The target is a plasmid stabilization protein from unclassified Bacteroidota.

Target sequence, possibly a single domain: MEIVWSERASQNLHHIYEYIAHDSVYYAERFVSKMVVSIEKQLISFPHTGRFVPELTHTPYHFLKEVIFGNYRILYNPDNLPHKITIIAVVHAKQKIQKLPIEDWVIE

Starting nanobody, numbered sequentially rather than by an antibody scheme: DVQLQASGGGSVQAGGSLRLSCVASQNLSSNAIMGWYRQVPGSQRERVALIFLGITLYAGSVEGRFTISRDNAKNSIYLQMNNLKPEDSAVYYCRADDGNDYWGQGTQVTVSS

Predicted starting complex, target first:
């Protein structure tokens, strides 16, 4: 089982890094590293451990799942490709998922 | 336990170039954060360059002059330093973070006018 980080998810992580790095570059690096390791370890062992994203229930994207790290929601597709789990996005818990351009993210 | 070995430091005149190398003793995750820091005695270490998830970041003072690269097959990262200035003189440390924090021993770079 392999974890694939989409271009959007990678950009999300870089924005999170930059946001934290204004206060502490070292802490930003530790935080992002621990997030990535935690997500990959959890999802490789238990691909379906996340919950369905409640905001997407009545959309074509109802199949997306999420796990939580700190104040962040990690949106992923457990069944995108054989033996692959795709991380679609990493968003702050305060963001309004229903207002995001999800369709542009899932095509990948 | 991972050990990082930095090399390639030395003395050079202003305007010159150096290439630093850092080799990890064992494979690190391809998603590990890797980079270079530098420190002048009496100051805090500062991030010079960082690479993770296919994207590179640089300190403003070195952007356009330094290039970080990674060779996963050799468990190595590199820092190509061009157009060196006296203010680039420092001990350069490589770093890796795969959930565990690893630092190299450092390599001295001295740039003279």
């Amino acid at each position: 089982m392999e974890i694939v980080w989409s271009e959007r998810a990678s950009q999300n992580l870089h924005h999170i890094y930059e946001y934290i790095a204004h206060d502490s570059v070292y802490y930003a690096e530790r935080f992002v590293s621990k997030m990535v390791v935690s997500i990959e370890k959890q999802l490789i062992s238990f691909p379906h451990t996340g919950r369905f994203v409640p905001e997407l229930t009545h959309t074509p994207y109802h199949f997306l799942k999420e796990v939580i790290f700190g104040n962040y929601r990690i949106l992923y597709n457990p069944d995108n490709l054989p033996h692959k789990i795709t991380i679609i996005a990493v968003v702050h818990a305060k963001q309004k998922i229903q207002k995001l351009p999800i369709e542009d993210w899932v095509i990948e | 336990d991972v050990q990082l070995q930095a090399s390639g430091g030395g003395s050079v005149q202003a305007g010159g170039s150096l290439r630093l190398s850092c080799v990890a003793s064992q494979n690190l995750s391809s998603n590990a954060i890797m980079g270079w820091y530098r420190q002048v005695p009496g100051s805090q270490r500062e991030r010079v360059a960082l690479i993770f998830l296919g994207i590179t970041l640089y300190a403003g003072s070195v952007e356009g002059r330094f290039t970080i690269s990674r060779d996963n097959a050799k468990n190595s990262i590199y820092l190509q330093m061009n157009n060196l200035k006296p203010e680039d003189s420092a001990v350069y440390y490589c770093r890796a973070d795969d959930g565990n924090d690893y630092w190299g021993q450092g390599t001295q770079v001295t740039v003279s006018s």

Nothing here is measured: all structures and effects on binding are model predictions.

The first step, D97N in the binder's CDR3, is disfavored by the calculation. D97 forms a salt bridge with the target's R30 and hydrogen-bonds to its S33, whereas the variant cannot be placed reliably. Asparagine has nearly the same shape but no charge, which suggests that the attraction to R30 matters. The starting design remains the current lead.

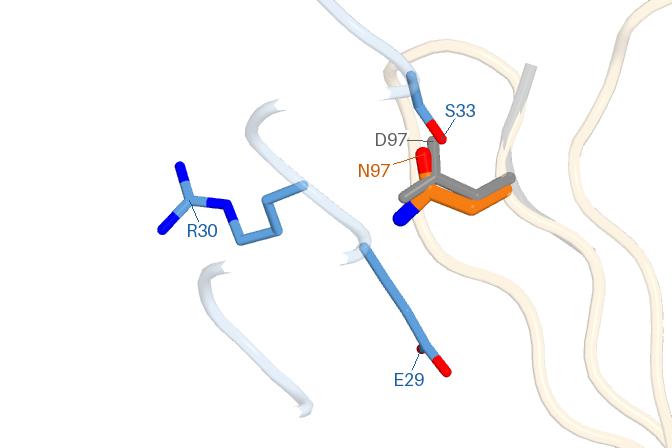
D97N beside target E29, R30 and S33, with the old side chain gray, the new one orange and target residues blue. Only one of the repeated predictions is pictured each time, with dashes for its possible hydrogen bonds; the discussion ignores those that don't recur across predictions.

The next step pairs L53F in CDR2 with D97T, and the calculation strongly disfavors it. Binder L53 lies against target W5, S10 and L13, but the variant has no dependable binding mode. Phenylalanine may crowd that patch, and threonine cannot form the salt bridge to target R30. Either could be responsible, and neither is kept.

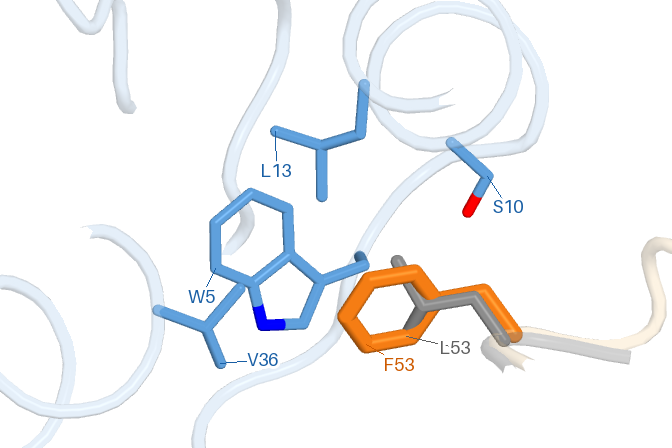
L53F with target W5, S10, L13 and V36.

L50R, also in CDR2, is disfavored. The leucine rests on target Y17 and E29. An arginine might seem a natural partner for the glutamate, yet the model finds no convincing complex. A long, charged side chain may be hard to accommodate where a compact hydrophobic one sits, so the leucine stays.

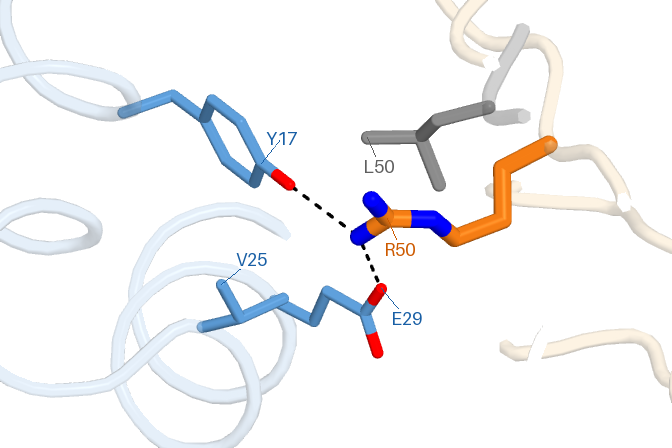
L50R with target Y17, V25 and E29.

Combining L53T with R95Y in CDR3 is strongly disfavored. Threonine offers less nonpolar surface to the target's W5 and L13. Tyrosine removes the charge of binder R95, which forms a salt bridge with target E29 and leans on Y26, though it also lies near the like-charged R30. With no trustworthy structure for the variant, these costs are inferred and cannot be separated. Both mutations are dropped.

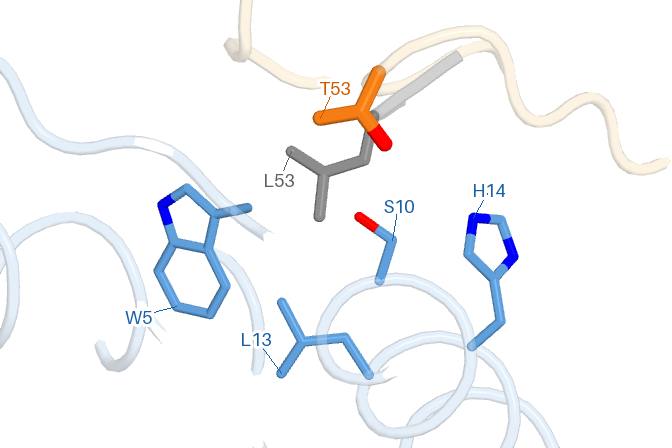
L53T, overlaid on the earlier design's pose, with target W5, S10, L13 and H14.

The calculation favors L57Q in CDR2. Leucine contacts only the target's Y17. Glutamine keeps that contact, lies against H14 as well, and hydrogen-bonds to H14 and E18, while nearby binder I55 gains contact with target S10 and Q11. The amide probably helps because it reaches polar groups that a hydrocarbon cannot pair with. This variant becomes the current lead.

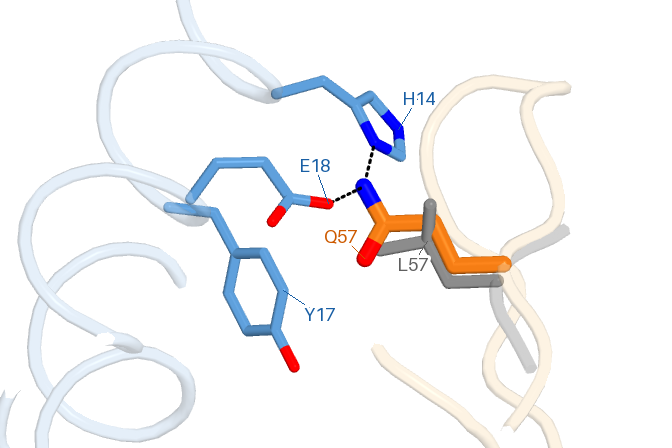
L57Q with target H14, Y17 and E18.

Making I55L and Q57G together in CDR2 is disfavored. Leucine covers the same target residues as isoleucine, namely S10, Q11 and H14, but glycine at binder position 57 makes no lasting contact. Losing the hydrogen bonds to target H14 and E18 is the likelier cause, although the step does not isolate it. The current lead is unchanged.

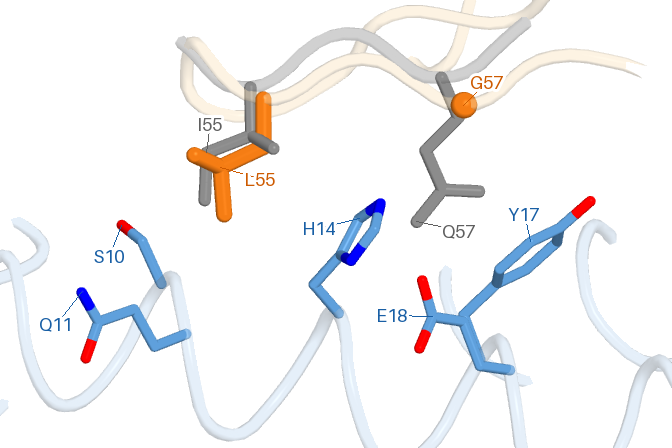
I55L and Q57G with target S10, Q11, H14, Y17 and E18.

L50F with F52M, both in CDR2, is disfavored by the calculation. The new phenylalanine meets target Y17, as the leucine does. Methionine preserves binder F52's contacts with target L13, H14 and V32 and its backbone hydrogen bond to H14, but misses Y17. Binder Q57 also loses Y17, while binder N31 gains packing against target E40. Poorer coverage of the tyrosine may explain the result, and the pair is set aside.

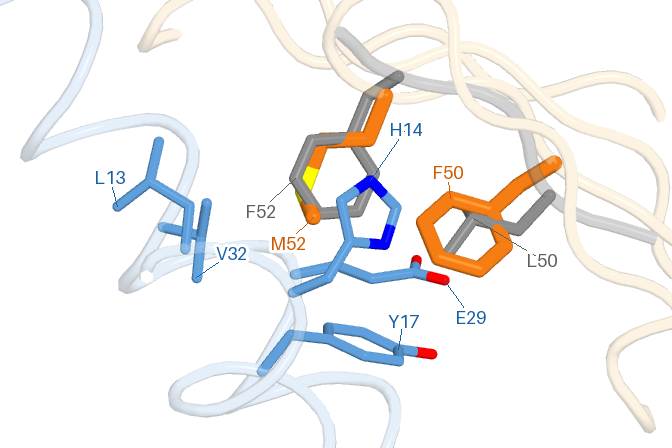
F52M and L50F with target L13, H14, Y17, E29 and V32.

For F52K, the calculation is strongly unfavorable. The binder's ring sits among target L13, H14, Y17 and V32, a largely nonpolar and aromatic patch. Lysine would remove that broad face and bring a charge into the site, a plausible reason why no reliable complex emerges. F52 is retained.

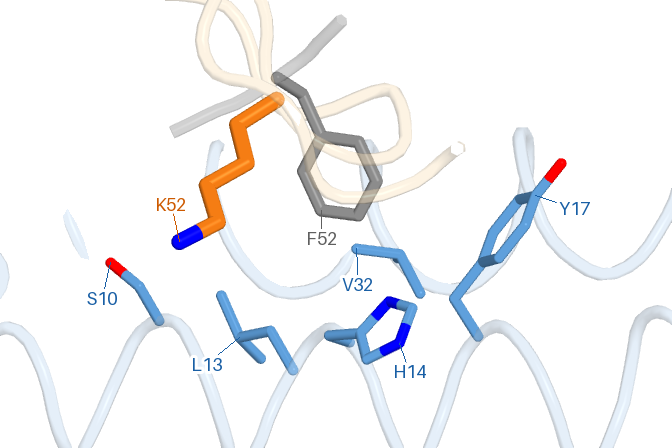
F52K with target S10, L13, H14, Y17 and V32.

In CDR1, I33N is strongly disfavored. Isoleucine fits against target E29, V32 and S33, whereas asparagine only grazes E29 and S33. Elsewhere, binder I55 loses target S10 and Q11, and binder Q57 loses its hydrogen bond to H14. The branched hydrophobic side chain seems to help seat CDR2 as well as its own loop, and it stays.

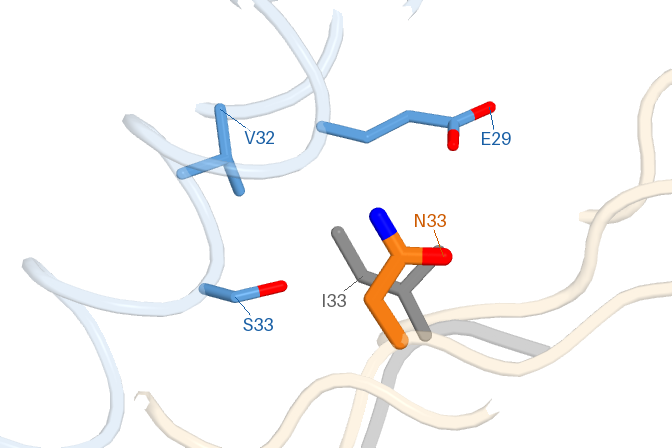
I33N with target E29, V32 and S33.

The mutation I55G is favored by the calculation. The isoleucine's contacts with target S10, Q11 and H14 shrink to a faint touch on H14, and binder Q57 stops packing against that histidine. These losses do not explain the gain. Glycine may let CDR2 adopt a more comfortable backbone shape, but that is conjecture. The variant takes over as the current lead.

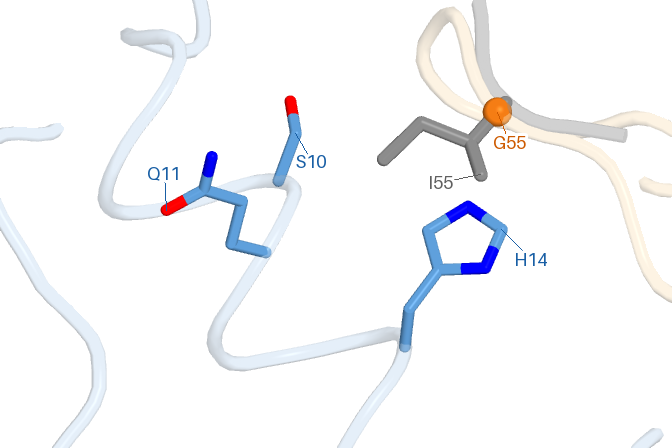
I55G with target S10, Q11 and H14.

The calculation strongly disfavors L50Y. Tyrosine keeps contact with target Y17, gives up E29, and both touches and hydrogen-bonds to H14. Meanwhile, binder F52 and Q57 lose Y17, and Q57 loses its own hydrogen bond to H14. The larger side chain appears to win its contacts at its neighbors' expense, so it is not adopted.

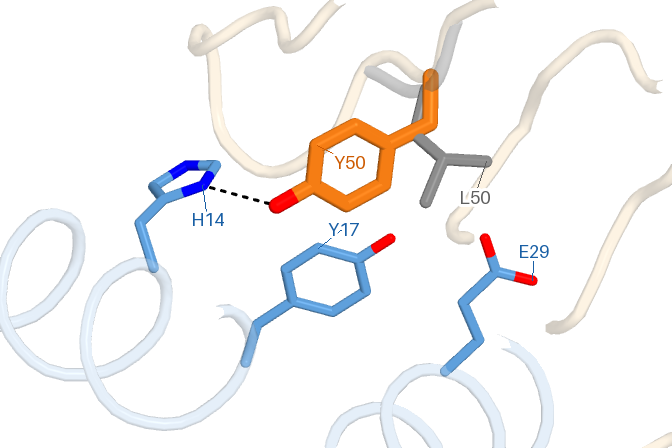
L50Y with target H14, Y17 and E29.

A step combining F52V with G99W in CDR3 is strongly disfavored. Valine is hydrophobic but probably too short to replace the ring against target H14, Y17 and V32. Binder G99 hydrogen-bonds through its backbone to target R30 and S33, a close approach that tryptophan could obstruct. The variant's placement is too uncertain to distinguish these explanations, and the current lead stands.

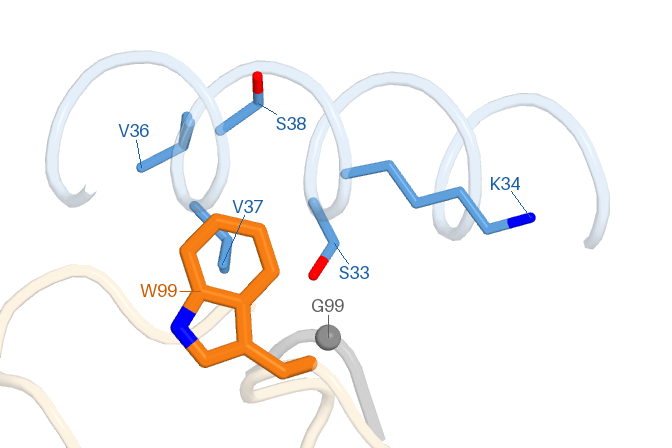
G99W, overlaid on the earlier design's pose, with target S33, K34, V36, V37 and S38.

N100D in CDR3 is neither favored nor disfavored to any clear degree. Both asparagine and aspartate merely brush target R30, and the added negative charge produces no salt bridge. Proximity to an opposite charge is apparently not enough without suitable geometry. The binder keeps N100.

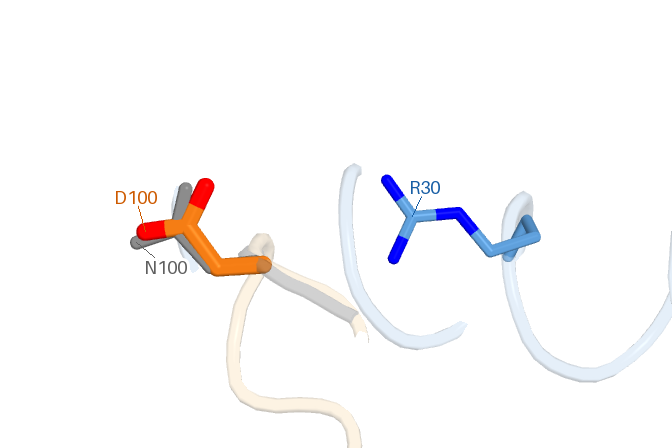
N100D with target R30.

At the adjacent CDR3 position, D101Q is favored. Aspartate hydrogen-bonds to and rests on target Y26, whereas glutamine lies along R30. Binder D97 now touches the like-charged target E29, binder Y37 and L50 lose their packing on E29, and binder R95 loses Y26. This mixed exchange gives no clear reason for the improvement, though the longer, neutral side chain may fit better beside R30. The variant becomes the current lead.

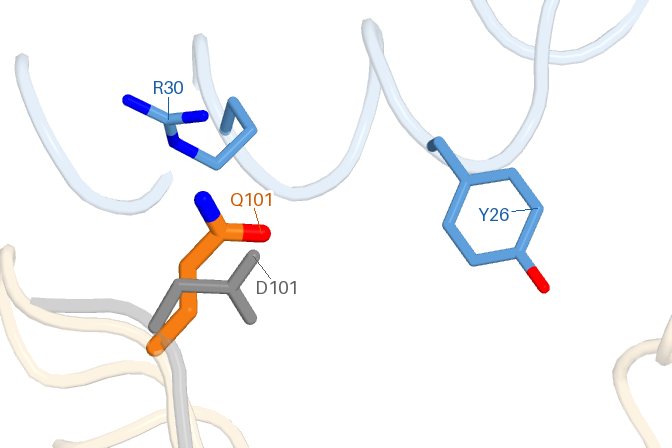
D101Q with target Y26 and R30.

N31S in CDR1 together with D98T in CDR3 is favored by the calculation. Serine retains the hydrogen bond to target E40 without asparagine's packing there. Threonine, like the aspartate it replaces, only skims target S33 and V37. Binder L53 loses its contact with target L13 and its backbone hydrogen bond to S10. The contacts do not account for the gain, and neither mutation can be credited alone. Both enter the current lead.

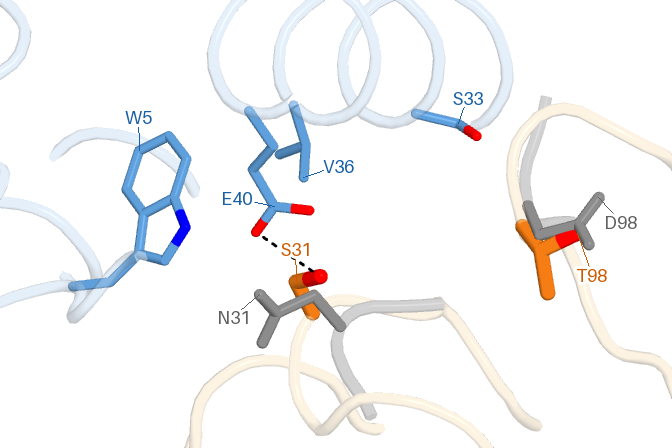
N31S and D98T with target W5, S33, V36 and E40.

F52H is strongly disfavored. Phenylalanine lies against target H14, Y17 and V32, with a backbone hydrogen bond to H14, while the histidine variant has no credible binding mode. Histidine is aromatic but smaller and more polar, suggesting that this site needs nonpolar bulk as well as a ring. The mutation is not kept.

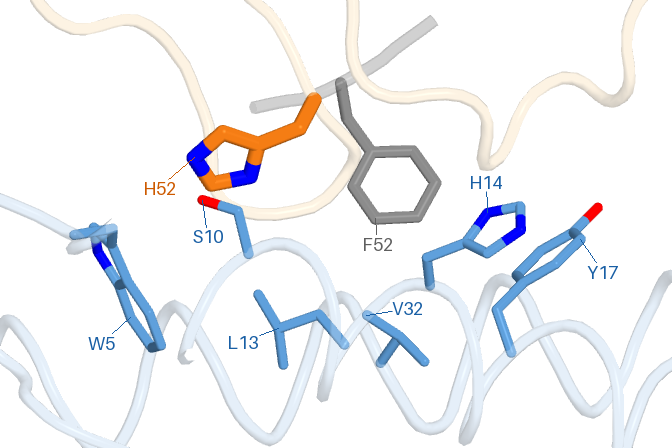
F52H with target W5, S10, L13, H14, Y17 and V32.

The best design overall carries N31S, I55G, L57Q, D98T and D101Q. The calculation strongly favors it over the start and models its interface with confidence.

Final sequence: DVQLQASGGGSVQAGGSLRLSCVASQNLSSSAIMGWYRQVPGSQRERVALIFLGGTQYAGSVEGRFTISRDNAKNSIYLQMNNLKPEDSAVYYCRADTGNQYWGQGTQVTVSS

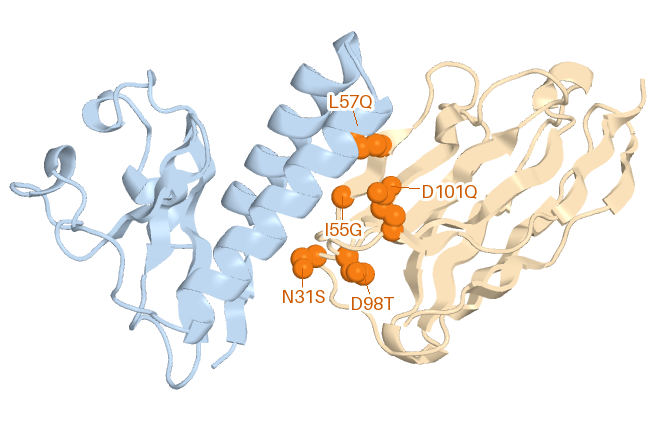
The whole final complex, with the target pale blue, the binder pale orange and side chains that differ from the start as orange spheres.

On this mostly helical target surface, the predictions favor a closely fitted hydrophobic center. Binder F52 covers target H14, Y17 and V32, binder I33 lies against E29, V32 and S33, and a compact L50 meets Y17. Binder L53 reaches the strand residue W5, although it is only ever changed alongside another position.

Around that center, the predictions favor well-placed charged and polar groups. An aspartate at binder position 97 pairs with target R30 and hydrogen-bonds to S33. An arginine at 95 pairs with target E29, and a glycine at 99 brings the backbone close to R30 and S33, though neither is tested alone. Glutamine suits position 57, bonding to target H14 and E18, and position 101, where in the final model it lies on target R30 and bonds to Y26. Binder S31 and the untested framework residues Y37 and R47 add hydrogen bonds to target E40, E29 and Y17, respectively. At binder position 55, glycine is preferred to isoleucine despite touching less.

The predictions argue against polar or charged replacements at binder positions 33 and 52, larger side chains at 50, and loss of the charge at 97. They also caution against any new contact that displaces its neighbors from target H14 and Y17.